# Mutating a helical minibinder against Campylobacter MlaB

The surface that the binder covers is mainly one face of a target helix, where charged side chains mix with nonpolar ones, together with a nearby loop. The target is the putative lipid asymmetry ABC transporter component MlaB from Campylobacter, possibly a single domain of it, and the binder has 91 residues. All structures and changes in binding described here are computational predictions rather than experimental observations.

Target sequence: MSFYLKIGLMSRICLGAISAFMLSGCLAKNANKLEYYEIGYDESSRNLICDRRADRFVNLAYIKAQSGYDSRDIIIKNGTNISKMKDIKYIATPKDMLKKALMLYMYNNCHVKFASDATLQMGLNIIEMSLRDDIAFIQIAVELKDSDKMALSDIITIEQSYETNPINALNMALNKALERIHSLVLEL

Starting binder sequence: SELEERYQAIMDKVEEEYLPEIEDEEAREKFKEEFEEEVEKFEEEMERIEAELGGDDEESEEERKRRARVKMRMAALDLADAAQDLFLKRQ

This is the structural model for those sequences.
């Protein structure tokens, strides 16, 4: 069997396999395959210096999201025009991703611990999590109550510019918000 | 104070980690210029926060001081984020 016959046979087999793969790829594209993304705690952004400050304990009383930001849709907001990204969704709702990310952030950073029996109570309300032109925009209302007395009420607003990767920008914005939530508890 | 230590840590990070990693001289000078603008914004915010300490008769002095500490820490976080964002643009 000549080397040319062996190459010819391999070329036909590879072309057949490539054609089958390409047909499968085309069929998947034509079926509008969804891609799922998670935004969450980014360990590489860790920047805290752990000093001898005593730990502060907080109960995570609630996390909620305003209407429109309580689904897995990735919202695009340009003025009054509200739409969603096509073929891309979050893997979980904004509030579920925030809860997981916050728990991981506090576990991996110093001086704030969650405890269900803590007298300091924290509530989080996602006002907006959207893409606005070239900015990832996250807005979270934070309520901190100590023994039912309002200790702090504030709104964290993060604007993260991007050029080509809106999902990365949303992830960066989330992590900037986590740092601010942690800092609000520390400074109370 | 903790605010002064946090501010110094930001300046040290810019001088020791960010600036040496920007190889192009023109890019490095542009970074410095833009970061100085962010420092000016931070200083203006400090002045606003200090001005607010004297003005709210409805809150106790302790509550005003706590609110000011929170605002100052948020401003320091904004400055740190600005430095990082400016650096990442040049990577």
């Amino acid at each position: 069997m000549s080397f040319y016959l062996k190459i010819g046979l391999m070329s036909r087999i590879c072309l057949g396999a490539i054609s089958a793969f390409m047909l499968s790829g085309c069929l998947a594209k034509n079926a509008n395959k969804l891609e799922y993304y998670e935004i969450g705690y980014d360990e590489s952004s860790r920047n805290l210096i752990c000093d001898r400050r005593a730990d502060r304990f907080v109960n995570l009383a609630y996390i909620k999201a305003q209407s429109g930001y309580d689904s897995r849709d990735i919202i695009i907001k340009n003025g009054t025009n509200i739409s969603k990204m096509k073929d891309i969704k979050y893997i979980a709702t904004p509030k579920d991703m925030l809860k997981k990310a916050l728990m991981l952030y506090m576990y991996n950073n110093c001086h704030v611990k969650f405890a269900s029996d803590a007298t300091l109570q924290m509530g989080l309300n996602i006002i907006e999590m959207s893409l606005r032109d070239d900015i990832a925009f996250i807005q979270i209302a934070v309520e901190l109550k100590d023994s039912d007395k309002m200790a702090l009420s504030d709104i964290i607003t993060i604007e993260q510019s991007y050029e080509t990767n809106p999902i990365n920008a949303l992830n960066m914005a989330l992590n900037k918000a986590l740092e601010r939530i942690h800092s609000l508890v520390l400074e109370l | 104070s903790e605010l002064e230590e946090r501010y110094q840590a930001i300046m040290d990070k810019v001088e020791e980690e960010y600036l040496p990693e920007i190889e192009d001289e023109e890019a490095r000078e542009k970074f410095k210029e833009e970061f100085e603008e962010e420092v000016e914004k931070f200083e203006e915010e400090m002045e606003r926060i200090e001005a607010e300490l004297g003005g709210d008769d409805e809150e106790s002095e302790e509550e005003r001081k706590r609110r000011a500490r929170v605002k100052m820490r948020m401003a320091a976080l904004d400055l740190a984020d600005a430095a990082q964002d400016l650096f990442l643009k040049r990577q």

At the start, the binder's third helix lies along the target from Lys176 to Leu188, and its first helix reaches the target's Arg53. Each mutant is compared with the working design, the best one up to that point.

## 1. Position 73

Glutamine in place of the binder's Arg73 gives a large predicted loss. In the third helix, the arginine packs against the target's Ser183 and Glu187 and forms a salt bridge with the latter. The shorter, neutral glutamine cannot make that bridge, and the mutant has no reliable docked position. The arginine's contacts apparently outweigh its closeness to the target's positive Arg53.

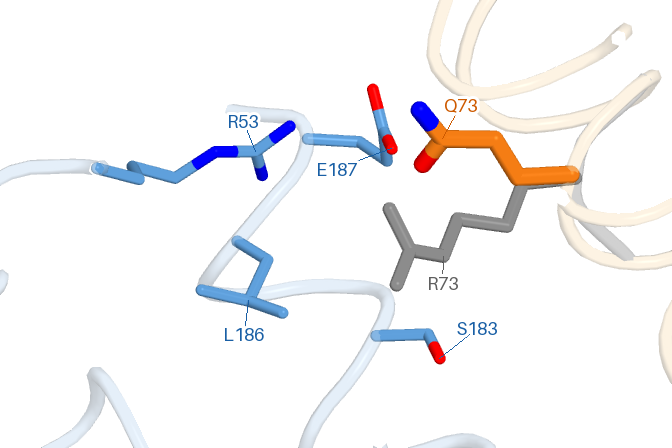
Glutamine in place of Arg73, overlaid on the earlier pose, with the old side chain gray, the new one orange and the target's Arg53, Ser183, Leu186 and Glu187 blue. Dashes in these pictures mark polar contacts in a single prediction; the text follows the consensus of the predictions, so the two can differ.

## 2. Position 77

With serine in place of the binder's Leu77, the mutant comes out far behind in the prediction. The leucine rests on the target's Glu179 and Arg180, whose charged tips sit on nonpolar stems. Serine is probably too small and polar to cover them, and the binding arrangement becomes uncertain.

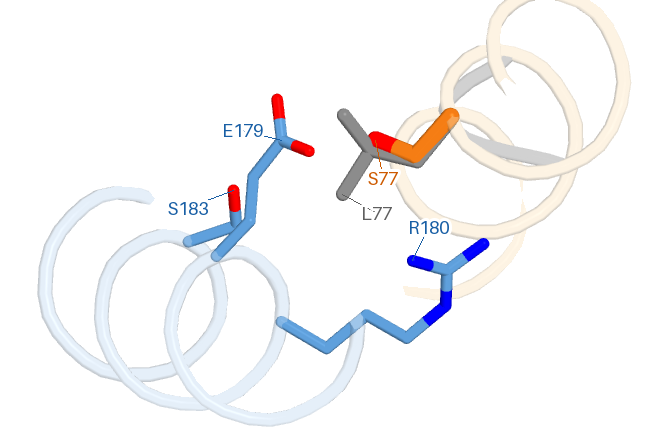
Serine in place of Leu77, overlaid on the earlier pose beside the target's Glu179, Arg180 and Ser183.

## 3. Position 81

Phenylalanine in place of the binder's Asp81 brings a large predicted loss. The aspartate lies against the target's Lys176 and pairs with Arg180, although the negative Glu179 is close by. The mutant cannot be placed with confidence, which suggests that the salt bridge is worth more than relief from that repulsion.

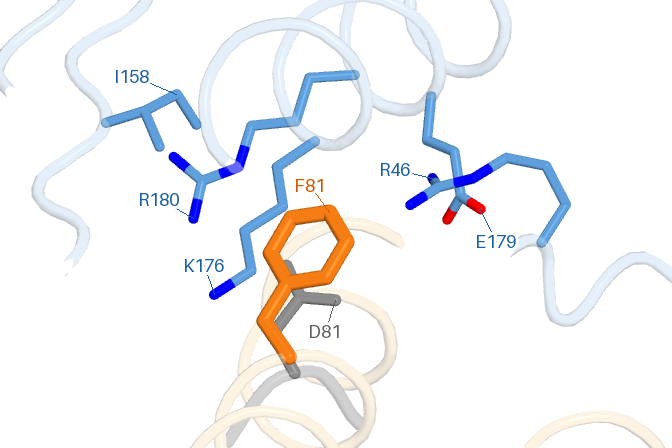
Phenylalanine in place of Asp81, near the target's Arg46, Ile158, Lys176, Glu179 and Arg180.

## 4. Position 78

The mutant with glutamine in place of the binder's Asp78 falls far behind in the prediction. Like Asp81, this aspartate forms a salt bridge with the target's Arg180. Glutamine can hydrogen-bond but has no charge, a likely reason that no convincing complex emerges.

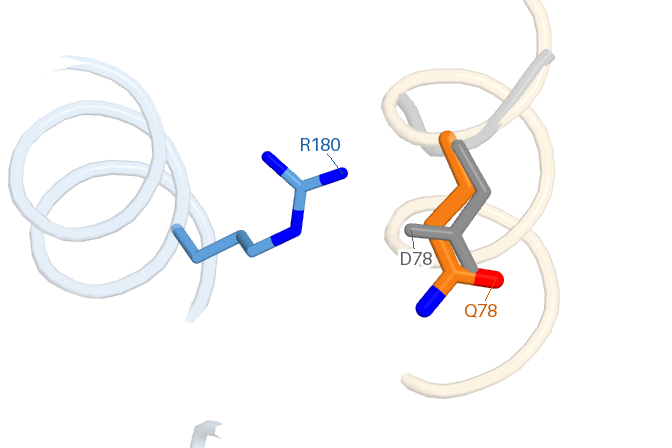
Glutamine in place of Asp78, overlaid on the earlier pose next to the target's Arg180.

## 5. Position 88

Methionine in place of the binder's Leu88 leaves predicted binding about level. Near the end of the third helix, the leucine only grazes the target's Met172, and the methionine makes no lasting contact. Little seems to be at stake here, and the leucine stays.

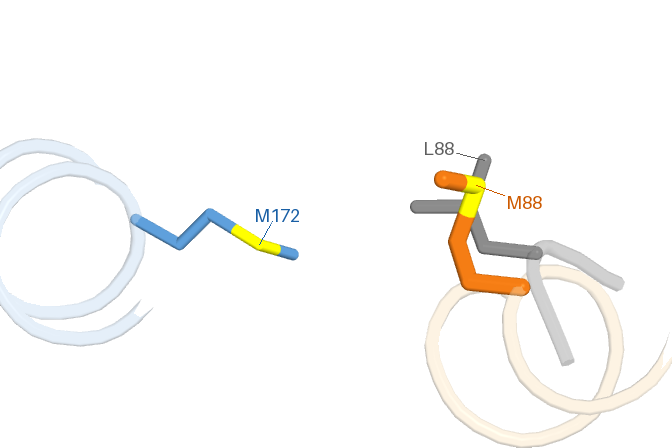
Methionine in place of Leu88, with the target's Met172.

## 6. Position 69

A large predicted loss follows from leucine in place of the binder's Arg69. The arginine donates a hydrogen bond to the backbone of the target's Glu187. A leucine side chain cannot do so, which may be why the mutant finds no dependable pose. The starting sequence remains the working design.

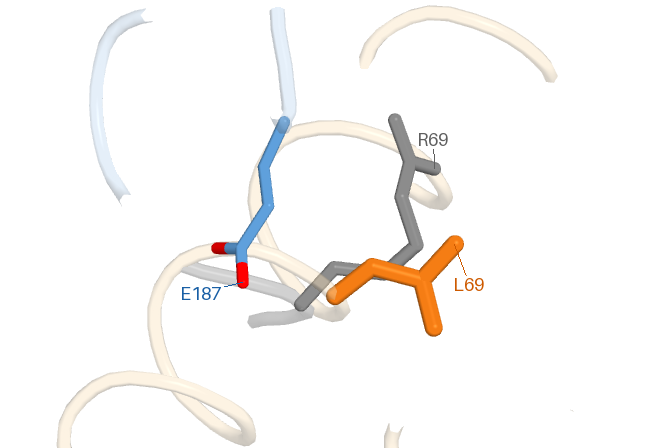
Leucine in place of Arg69, with the target's Glu187.

## 7. Position 70

With isoleucine in place of the binder's Val70, the mutant comes out ahead in the prediction and becomes the working design. Both side chains pack against the target's Glu187, and the binder shifts its position. The extra carbon may improve the fit, but the contacts alone do not explain the gain.

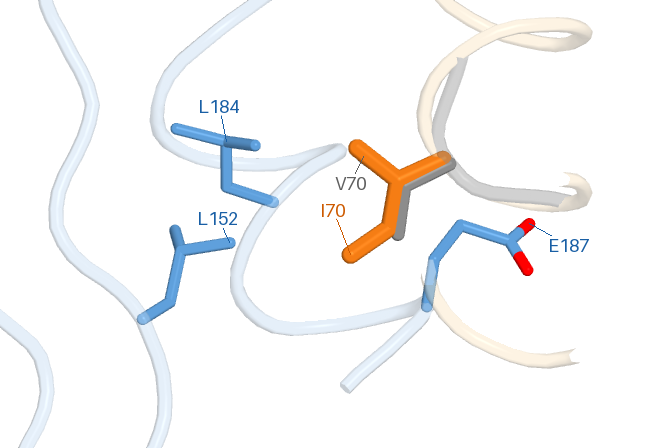
Isoleucine in place of Val70, with the old binder overlaid on the new pose, near the target's Leu152, Leu184 and Glu187.

## 8. Positions 2 and 80

Asparagine in place of the binder's Glu2, together with lysine in place of its Ala80, yields a large predicted gain. In the first helix, Glu2 pairs with the target's Arg53 but sits near the negative Glu187, whereas Asn2 has no stable contact. In the third helix, Ala80 has no lasting partner, whereas Lys80 forms a salt bridge with the target's Glu179.

The pose moves, and the binder's Arg73 loses both its bridge to Glu187 and its unfavorable proximity to Arg53. The new charge pair is a plausible contributor, but the effects of the two mutations cannot be separated. Both enter the working design.

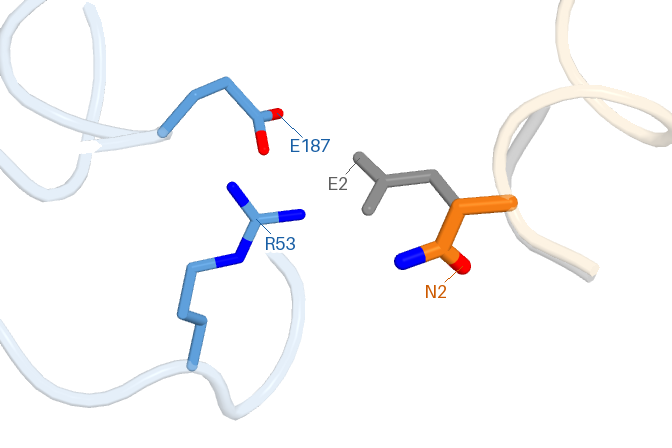
Asparagine in place of Glu2, with the target's Arg53 and Glu187.

## 9. Position 6

Tyrosine in place of the binder's Arg6 produces a predicted gain and is carried forward. The arginine bridges to the target's Glu187 but lies near the like-charged Arg53. The tyrosine instead packs on Leu48 in the target's loop and hydrogen-bonds to Glu179, roles that suit its ring and hydroxyl. As the pose shifts, the binder's Ala9 also meets Leu48, and its Asn2 packs against and hydrogen-bonds to the target's Asp51. The benefit probably comes from seating the first helix better on this loop.

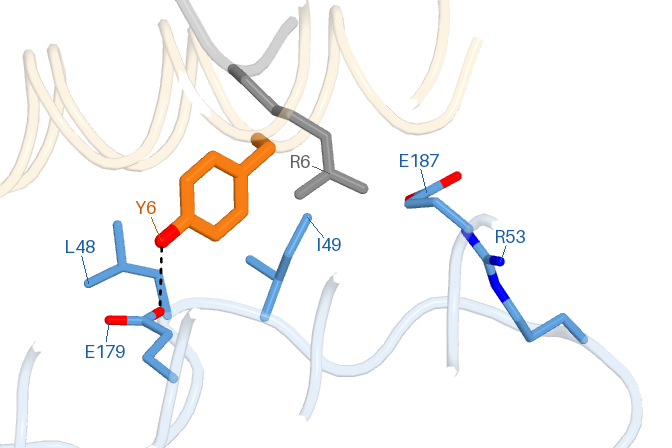
Tyrosine in place of Arg6, among the target's Leu48, Ile49, Arg53, Glu179 and Glu187.

## 10. Positions 13 and 85

The mutant with asparagine in place of the binder's Lys13 and glutamate in place of its Asp85 comes out behind in the prediction. Residue 13 still packs on the target's Leu48, and residue 85 keeps its hydrogen bond to Gln160 and salt bridge with Lys176. Elsewhere, the binder's Lys80 gains packing on Glu179, while its Asn2, Arg69 and Leu88 lose packing on the target's Asp51, Glu187 and Met172, respectively. The fit may be looser at the edges, but neither mutation can be singled out.

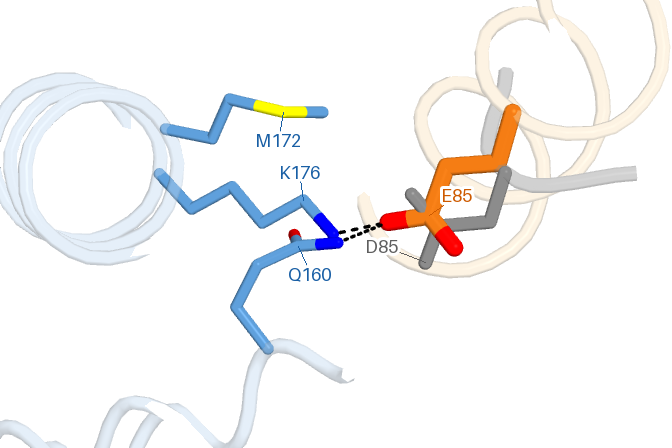
Glutamate in place of Asp85, with the target's Gln160, Met172 and Lys176.

## 11. Position 78

Tyrosine in place of the binder's Asp78 causes a large predicted loss. The tyrosine packs on the target's Arg180, but the salt bridge is gone. The binder's Ile10 also loses its packing on the target's Leu48, as does Arg73 on Ser183. Aromatic contact appears to be a poor substitute for charge here.

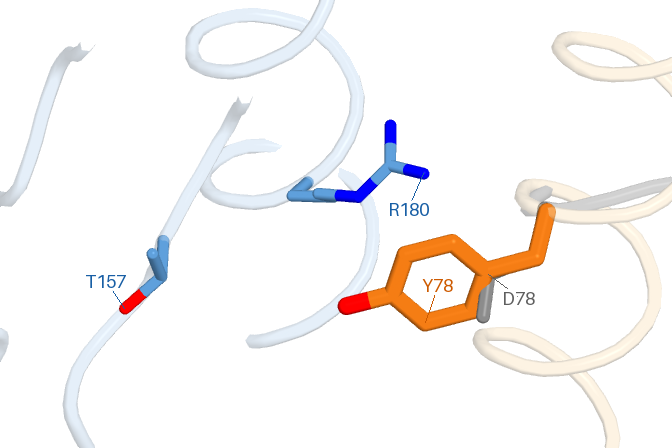
Tyrosine in place of Asp78, with the target's Thr157 and Arg180.

## 12. Position 9

Glycine in place of the binder's Ala9 puts the mutant behind in the prediction. The alanine packs on the target's Leu48, while the glycine merely brushes Ile49. The pose shifts, and the binder's Tyr6, Ile10 and Lys13 all leave Leu48, although Lys80 gains packing on the target's Glu179. Losing the methyl group, perhaps along with some helix stability, seems to unsettle the whole patch.

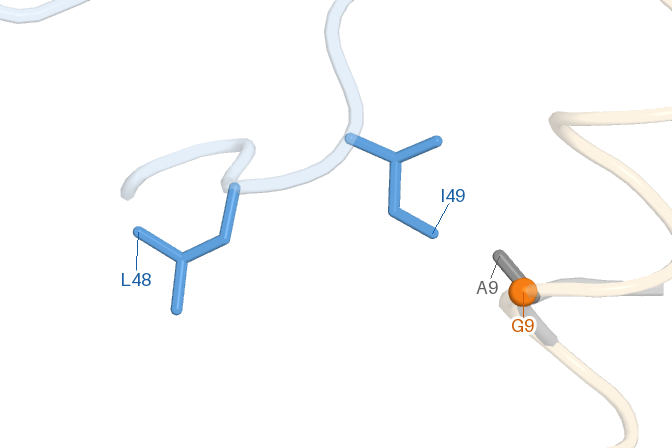
Glycine in place of Ala9, beside the target's Leu48 and Ile49.

## 13. Position 78

Arginine in place of the binder's Asp78 results in a predicted loss. The new side chain hardly reaches the target's Arg180, and the binder's Arg69 stops packing on Glu187. Charge repulsion is unlikely to be the whole reason, since neutral tyrosine costs more. What glutamine, tyrosine and arginine share is the missing salt bridge.

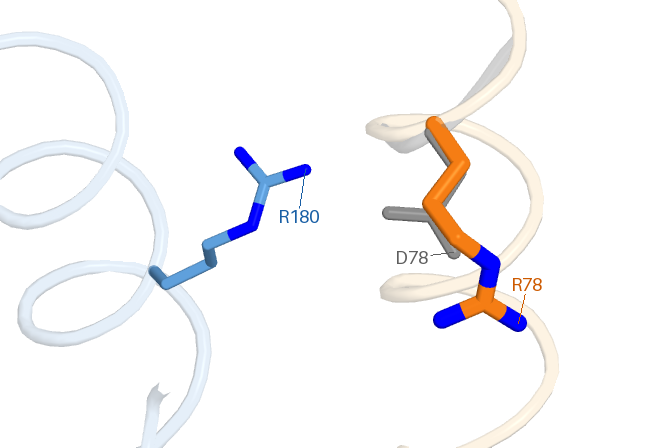
Arginine in place of Asp78, with the target's Arg180.

## 14. Positions 6 and 81

With arginine in place of the binder's Tyr6 and phenylalanine in place of its Asp81, the mutant comes out far behind in the prediction. Residue 6 trades its contacts with the target's Leu48 and Glu179 for a position near the positive Arg53. Phe81 packs on the target's Lys176, Glu179 and Arg180 but forms no salt bridge.

The binder's Arg73 gains a hydrogen bond to Ser183, while its Asn2, Ala9 and Ile10 lose packing on the target's loop. Each new residue is the less favored choice in an earlier single comparison, so both probably contribute.

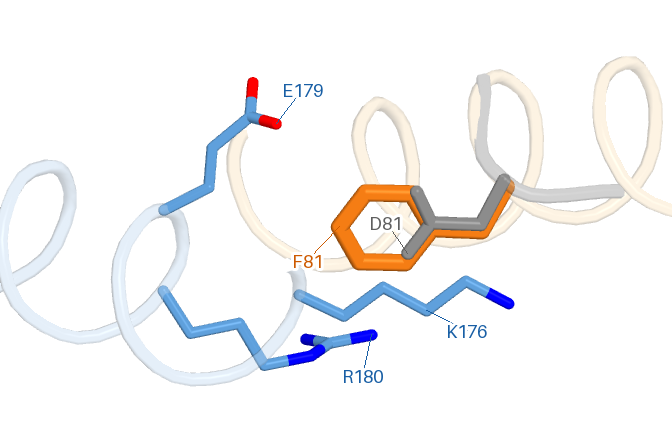
Phenylalanine in place of Asp81, against the target's Lys176, Glu179 and Arg180.

## 15. Position 85

Leucine in place of the binder's Asp85 leads to a predicted loss. The aspartate hydrogen-bonds to the target's Gln160 and pairs with Lys176, whereas the leucine only skims Ser161. The binder's Asn2 and Ile10 also lose packing on the loop, though its Arg73 moves clear of the target's Arg53. The missing polar contacts are the likeliest cause.

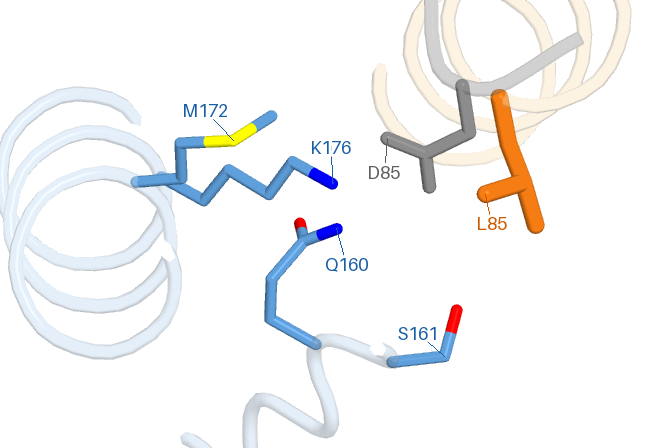
Leucine in place of Asp85, with the target's Gln160, Ser161, Met172 and Lys176.

## The best design and what the target favors

The best design is the mutant from trial 9, carrying Asn2, Tyr6, Ile70 and Lys80. It comes out far ahead of the start in the prediction, and its interface is modelled with confidence.

Final binder sequence: SNLEEYYQAIMDKVEEEYLPEIEDEEAREKFKEEFEEEVEKFEEEMERIEAELGGDDEESEEERKRRARIKMRMAALDLKDAAQDLFLKRQ

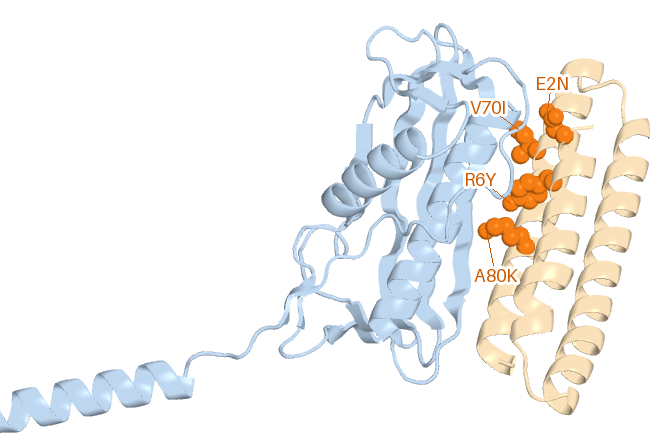
The final complex, with the target pale blue, the binder pale orange and the side chains that differ from the start as orange spheres.

Along the binder's third helix, the predictions favor matching the target's charges: aspartates at 78 and 81 for Arg180, aspartate at 85 for Lys176 and Gln160, and arginines at 69 and 73 for Glu187. Lysine at 80 complements Glu179, though it is tested only alongside Asn2. Between these pairs, the binder's Leu77 and Ile70 supply nonpolar packing. Its Arg66 and Met74 also touch the target but are untested, and position 88 accepts leucine or methionine.

On the first helix, the predictions favor covering the target's Leu48 with Tyr6 and Ala9, supported by Ile10 and Lys13, while Asn2 meets Asp51. They argue against arginine at 6, near the target's Arg53, against shrinking the side chains at 9 or 77, and against trading the binder's key charged residues for neutral ones, even bulky ones that still touch the target.